Researcher: The target is a HicA family toxin from a type II toxin-antitoxin system in Pseudomonadota, and the binder is an 86-residue minibinder.

Target sequence: MYNIQKKRKGKQKCLPYGYNTWQGGAVKQSEFRRWLESQGVDVTNGTNHLKLRYHDKRSVMPRHPGDEIKDTLRKAILKQLGLN

Starting binder: ENYEPLPVKGIDVRVDGDKVYIYLVLAENDNIIAFIFNKGDDEEEVEYDQVKIVSARVRVDGDIVTIWFTQEDGTRYRVTFNAANQ

Where do they meet?

Modeller: The site combines a target helix bearing L73, A76, I77, K79 and Q80, a short strand, and loops carrying N48, H49, P62, H64 and D67 through K70. The binder covers it mainly with three strands. All structures and binding changes here come from computer predictions, not laboratory measurements.

Researcher: Each variant is built on the incumbent, the best design so far. What does V25A do?

Modeller: V25, on binder strand 2, rests against target L73 and A76. Predicted binding is much weaker, and the variant cannot be placed reliably. Alanine is probably too short to cover this hydrophobic patch.

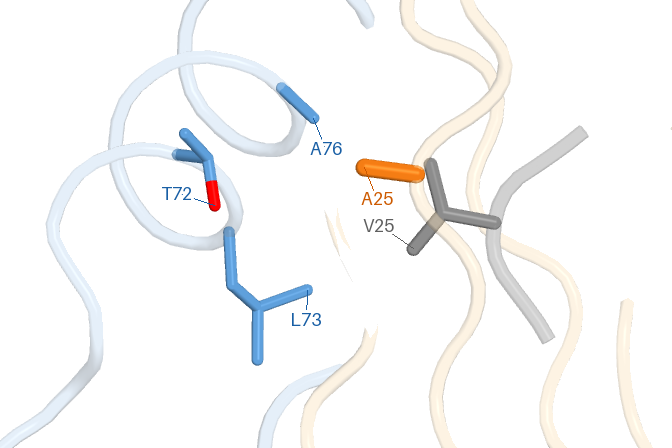
V25A near target T72, L73 and A76, with the old side chain gray, the new one orange and target residues blue. Throughout, dashed lines are the polar contacts of just the one model drawn; the text follows the consensus of the predictions, so the two can differ.

Researcher: And Y23Q with G40Y?

Modeller: Y23, on strand 2, hydrogen-bonds to target H49 and touches P62 and L73; binder loop residue G40 has no stable contact. The pair is expected to hurt, and its placement is uncertain. Losing the aromatic ring is a plausible cause, though the two effects cannot be separated.

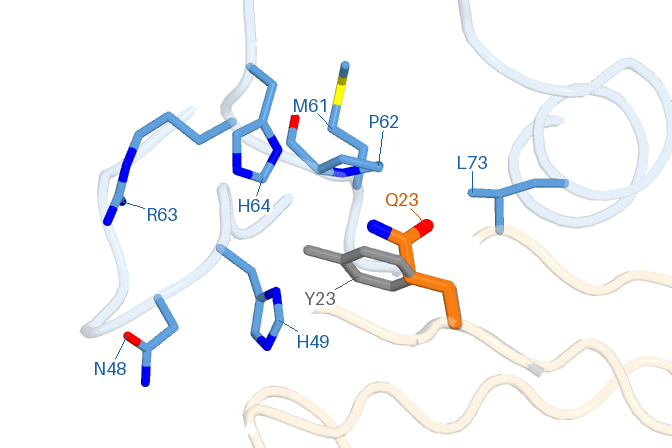
Y23Q overlaid on the earlier pose, near target H49, P62 and L73.

Researcher: What about I32N with A84T?

Modeller: I32, on strand 3, lies among target V60, L73, A76, I77 and Q80, while A84 sits in a binder loop without a lasting partner. Together they are predicted to weaken binding greatly. No dependable arrangement emerges. I suspect a polar amide suits that greasy surface poorly, but A84T could contribute.

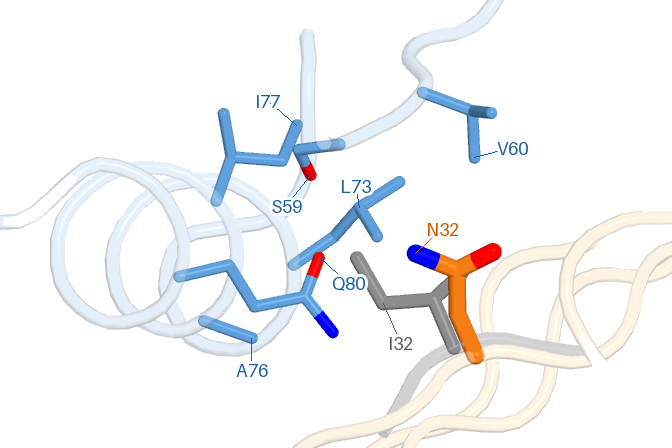
I32N overlaid on the earlier pose, near target V60, L73 and I77.

Researcher: How does V15I fare?

Modeller: V15, on strand 1, only grazes target I4 and K7. The replacement is predicted to be neutral and is not kept. Isoleucine meets target I4 and Q5, but these lie outside the main site and apparently add little.

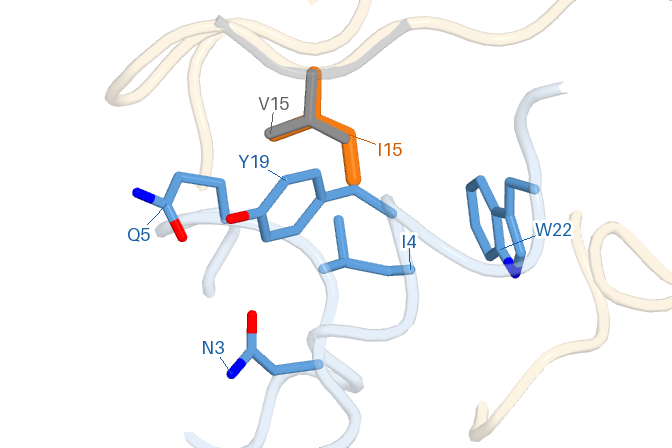
V15I near target I4 and Q5, with the old binder overlaid on the new pose.

Researcher: And E45D?

Modeller: E45, in a binder loop, brushes target T47 and N48. Predicted binding is about the same, so the incumbent stays. The shorter aspartate makes no persistent contact, suggesting that those glancing ones matter little.

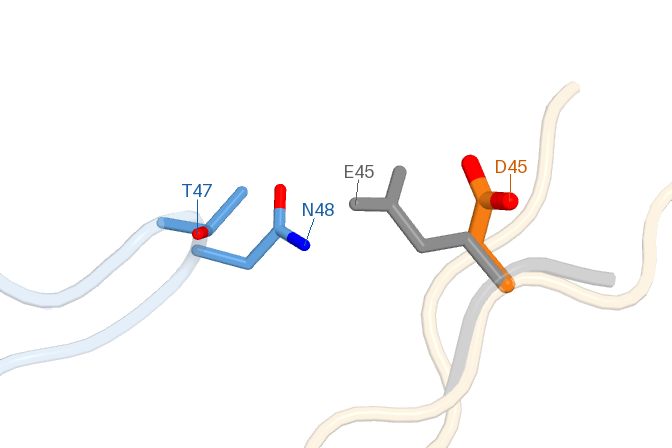
E45D beside target T47 and N48.

Researcher: What happens with D30E and A84Y?

Modeller: D30, on strand 3, touches target A76, forms a salt bridge with K79 and hydrogen-bonds through its backbone to Q80. Binder A84 has no regular partner. The pair is predicted to be neutral and is dropped. In a shifted pose, E30 retains only its K79 contact, salt bridge included, and Y84 skims target Y19. Binder R14 moves a hydrogen bond from target E68 to H64. Keeping the negative charge may be enough at position 30.

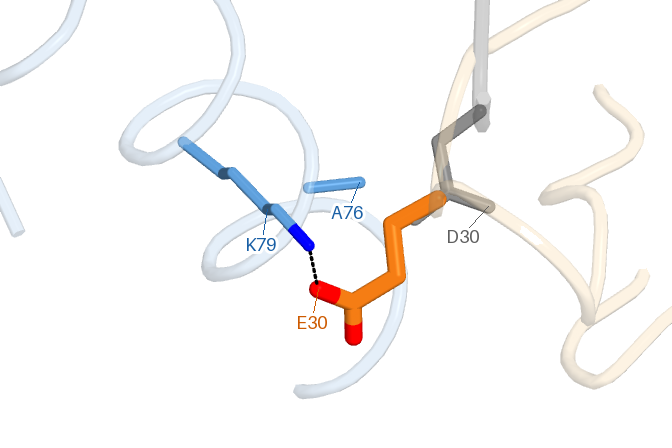
D30E beside target A76 and K79.

Researcher: And Y21W with V25L?

Modeller: Both are on strand 2, Y21 against target N48 and H64, and V25 against target L73 and A76. This combination is predicted to be strongly deleterious, with no trustworthy placement. Either larger side chain might crowd the interface.

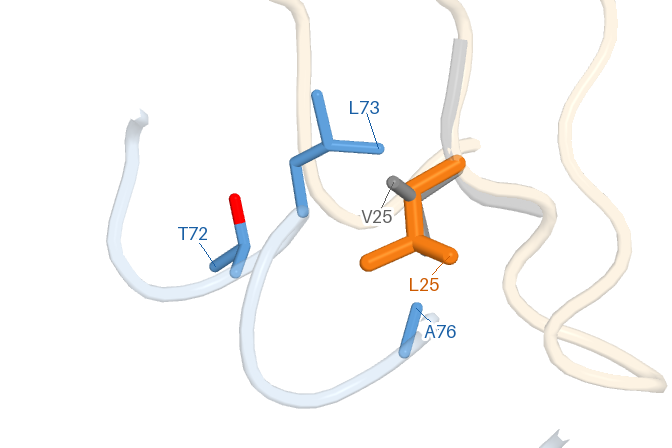
V25L overlaid on the earlier pose, near target T72, L73 and A76.

Researcher: What does D12Q do?

Modeller: D12, on strand 1, touches target K70 and L73 and hydrogen-bonds to the K70 backbone. Predicted binding is much stronger, and this variant becomes the incumbent. Q12 keeps those contacts and adds a hydrogen bond to the target E68 backbone. The longer, neutral side chain can both donate and accept hydrogen bonds, which probably suits this loop. The binder also shifts, losing the bonds from R14 to target E68 and from Y23 to target H49, along with D16's contact with target H64.

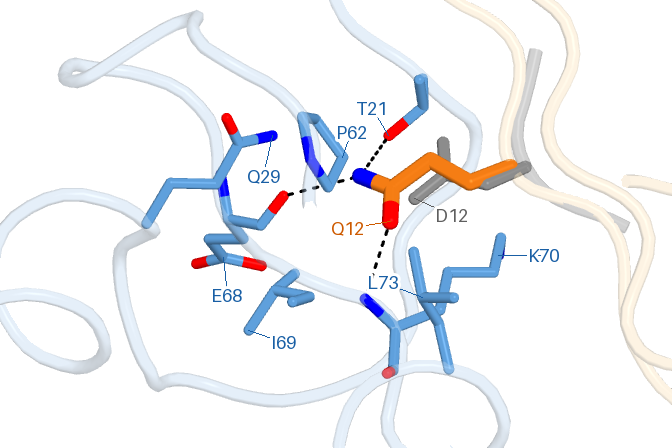
D12Q near target E68, K70 and L73, with the old binder overlaid on the new pose.

Researcher: With Q12 in place, what about I32S?

Modeller: Binder I32 now nestles against target L73, A76 and I77. Serine is expected to hurt badly, and leaves the binder's position unresolved. As the asparagine variant hints, this helix face seems to need a hydrophobic partner.

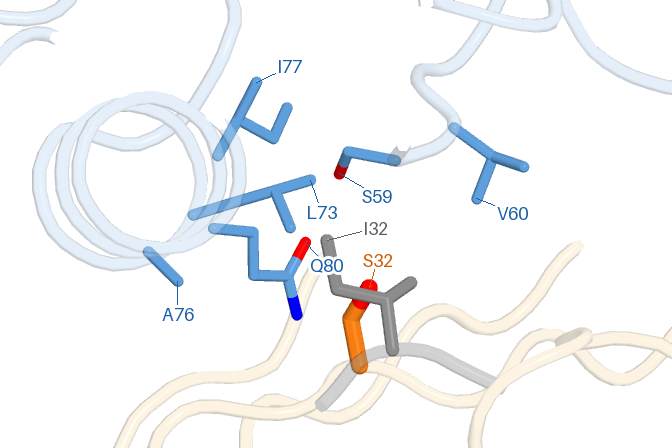
I32S beside target L73, A76 and I77.

Researcher: And Y48F with Q86E?

Modeller: Both are in binder loops, where Y48 lightly touches target H49 and Q86 grazes target K70. The pair is predicted to strengthen binding, so both join Q12 in the incumbent. F48 has no sustained contact, while the E86 backbone hydrogen-bonds to target K70. As the pose shifts, binder Y23 regains its bond to target H49, binder I36 meets that histidine too, and binder E47 loses a bond to target N48. Better seating around H49 may explain the gain, but neither replacement can be credited alone.

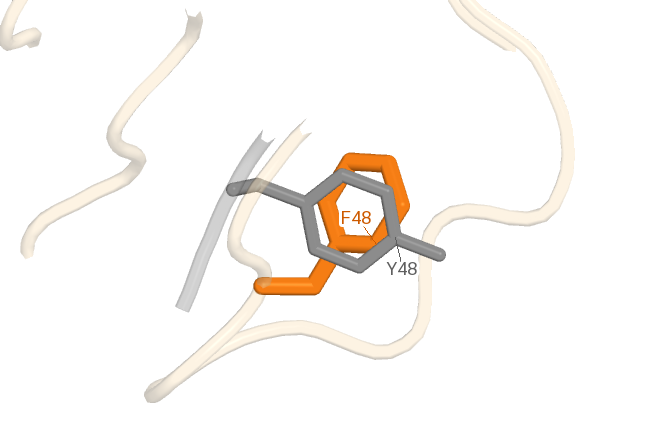
Y48F, with no target residue near enough to draw.

Researcher: How about N29W?

Modeller: N29, in a binder loop, just reaches target K79. Predicted binding is weaker. Tryptophan finds no stable partner, and binder I36 loses contact with target H49. The bulky ring may disturb the fit indirectly.

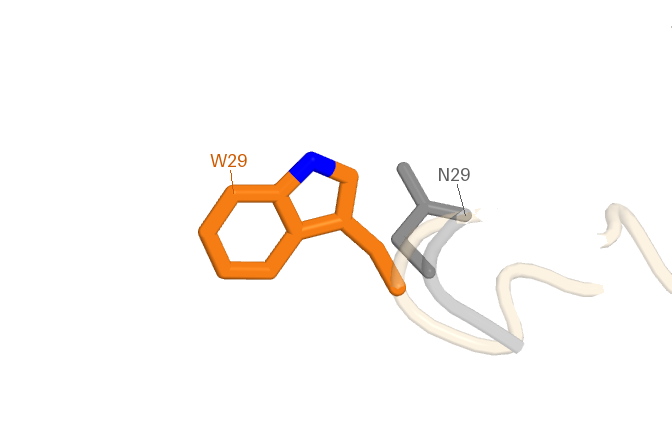
N29W, with no target residue within drawing range.

Researcher: What about I36S with D49E?

Modeller: I36, on strand 3, lies against target N48 and H49; binder loop residue D49 now has no consistent contact. The variant is predicted to be strongly deleterious. S36 hydrogen-bonds to target N48 but leaves H49, and E49 touches target V60. The new contacts apparently fail to replace isoleucine's cover of the histidine, although either replacement could contribute.

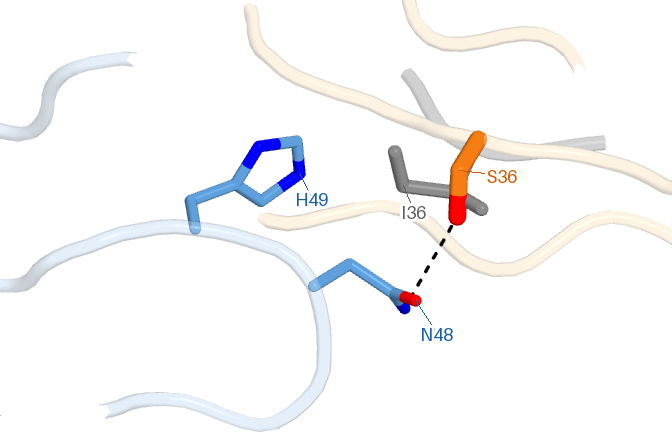
I36S from the paired variant, beside target N48 and H49.

Researcher: And I36S alone?

Modeller: Starting from the same contacts with target N48 and H49, it is expected to hurt, though less than the pair. Serine again bonds to N48 and leaves H49. Binder D30 loses target A76 and Q80, binder E47 loses target H49, and binder D49 gains target R58. Nonpolar bulk seems worth more here than a hydrogen bond, and D49E probably adds to the damage in the pair.

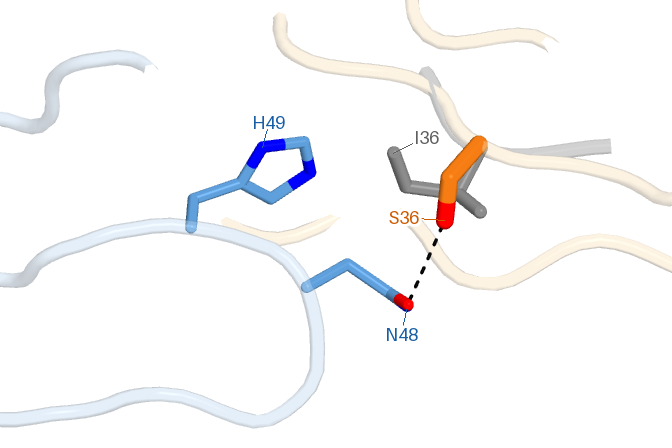
I36S alone, beside target N48 and H49.

Researcher: What does D30L do?

Modeller: Binder D30 still touches target A76, with its salt bridge to K79 and backbone bond to Q80. Predicted binding is far weaker. Leucine holds no lasting contact, the pose moves, and target H49 loses its bond with binder Y23 and its contact with I36. Since the glutamate variant is tolerated, the lost charge is the likely cause.

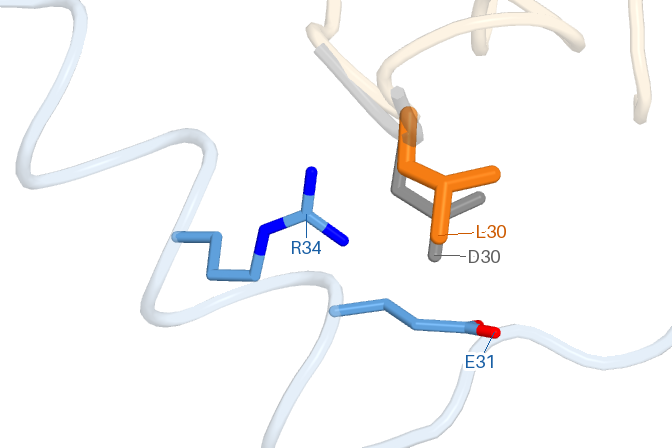
D30L near target E31 and R34, with the old binder overlaid on the new pose.

Researcher: And Y23L?

Modeller: Binder Y23 hydrogen-bonds to target H49 and lies against M61, P62 and L73. Leucine is predicted to weaken binding sharply, and no reliable docking remains. Hydrophobicity alone appears not to substitute for tyrosine's flat ring and polar tip.

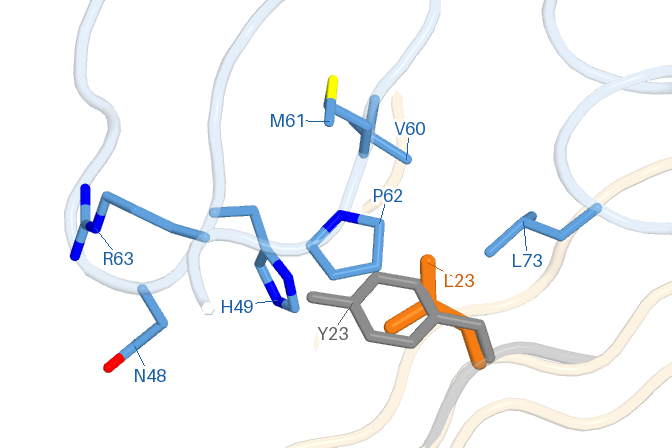
Y23L overlaid on the earlier pose, near target H49, M61, P62 and L73.

Researcher: How does R14L fare?

Modeller: R14, on strand 1, lies along target H64 and forms a salt bridge with D67. This replacement is expected to hurt greatly. Leucine touches target P62, H64 and D67 but cannot pair with the charge. In the shifted pose, binder K19 loses its bond to target N48, and binder E47 leaves target H49. The salt bridge probably helps anchor this edge.

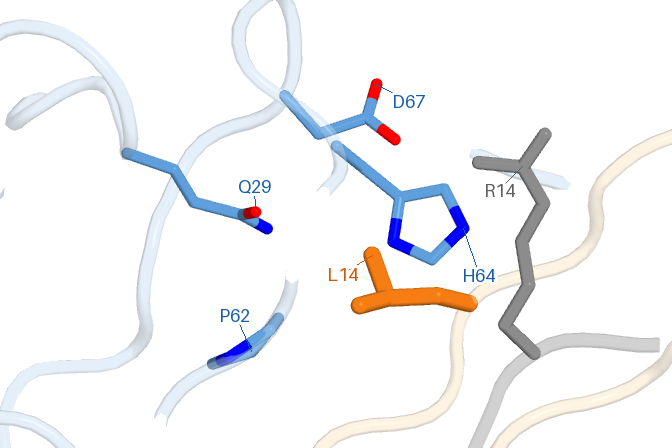
R14L beside target P62, H64 and D67.

Researcher: What about Y21L with I32F?

Modeller: Binder Y21 meets target N48 and H64, and binder I32 meets target L73, A76, I77 and Q80. Predicted binding is much weaker. The binder moves, putting L21 against target W35 and F32 against target L73 and K75, while R14 loses its packing against target D67. Phenylalanine may be too bulky, or leucine a poor stand-in for tyrosine; this variant cannot distinguish them.

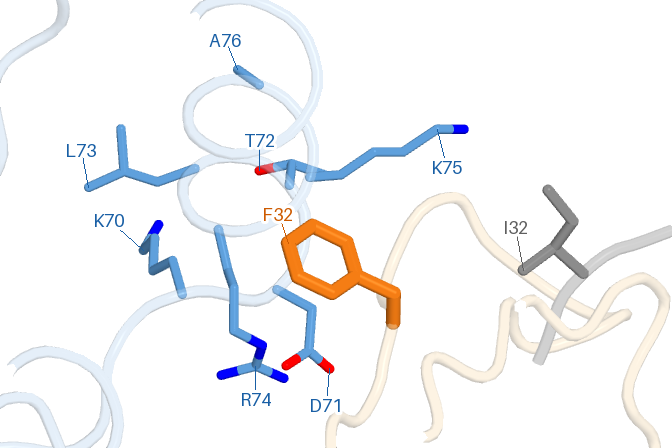
I32F near target L73 and K75, with the old binder overlaid on the new pose.

Researcher: And Y23F with E86K?

Modeller: Binder Y23 bonds to target H49 and touches M61, P62 and L73, while the E86 backbone bonds to target K70. The pair is predicted to be highly deleterious. F23 keeps the ring contacts without the hydrogen bond, and K86 disengages. The pose shifts, costing binder K19 its bond to target N48 and I36 its contact with target H49. The missing hydroxyl or repulsion between lysines could be responsible.

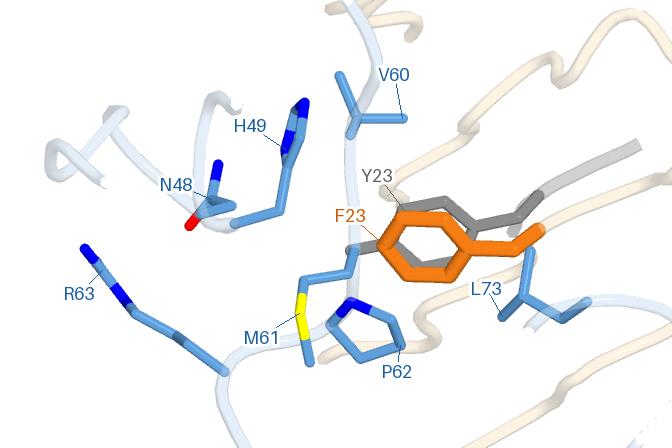
Y23F from the paired variant, beside target H49, M61, P62 and L73.

Researcher: What about Y23F alone?

Modeller: That removes only the hydroxyl bonded to target H49. Predicted binding is again far weaker. The ring contacts persist, but the binder shifts and I36 leaves target H49; a new salt bridge from E86 to target K70 does not compensate. The hydroxyl seems important for seating this incumbent, although the D12Q variant improves while losing that bond, so the bond may not be the whole explanation.

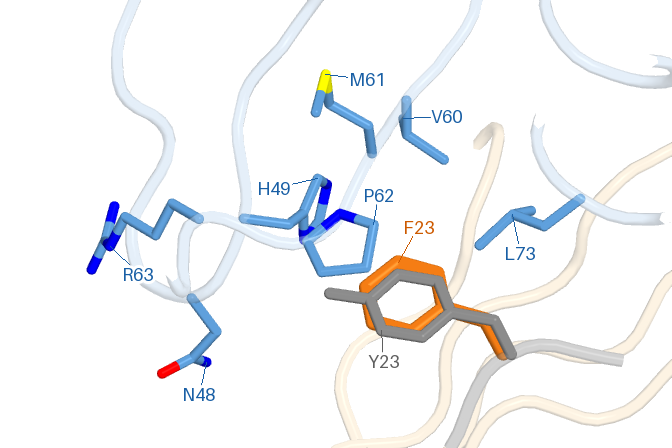
Y23F alone, beside target H49, M61, P62 and L73.

Researcher: Which design is best overall?

Modeller: The one carrying D12Q, Y48F and Q86E. Its predicted binding is much stronger than the starting design's, and its interface is modelled with confidence.

Final binder: ENYEPLPVKGIQVRVDGDKVYIYLVLAENDNIIAFIFNKGDDEEEVEFDQVKIVSARVRVDGDIVTIWFTQEDGTRYRVTFNAANE

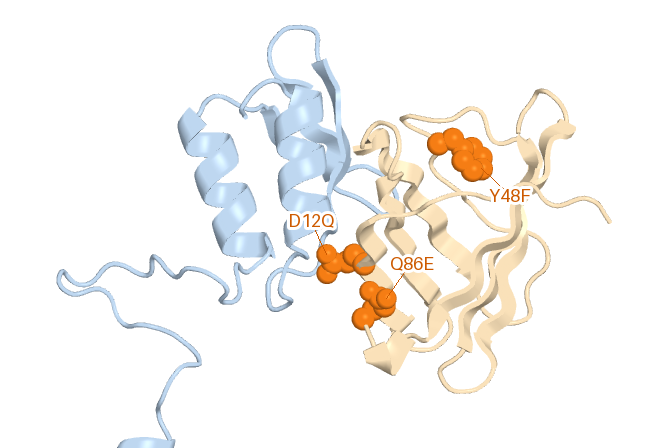
The final complex, with the target pale blue, the binder pale orange and the side chains changed by D12Q, Y48F and Q86E as orange spheres.

Researcher: So what does this target want from a binder?

Modeller: The predictions favor closely fitted hydrophobic side chains, binder V25 and I32, against the target helix around L73 and A76. At target N48 and H49, they favor tyrosine at binder position 23 and isoleucine at 36, with K19 and Y21 making neighboring contacts. Polar anchors complete the interface: glutamine at 12 for the target's E68 and K70 backbone, arginine at 14 for target D67, and an acidic residue at 30 for target K79. Binder F48 and E86 are favored as a pair.

The predictions argue against shrinking binder V25, putting small polar residues at 32 or 36, trading either salt bridge for leucine, or removing even the hydroxyl from Y23. Tryptophan at 29 is also disfavored, as is extra bulk at 21, 25 or 32, though the evidence for those three comes only from paired replacements.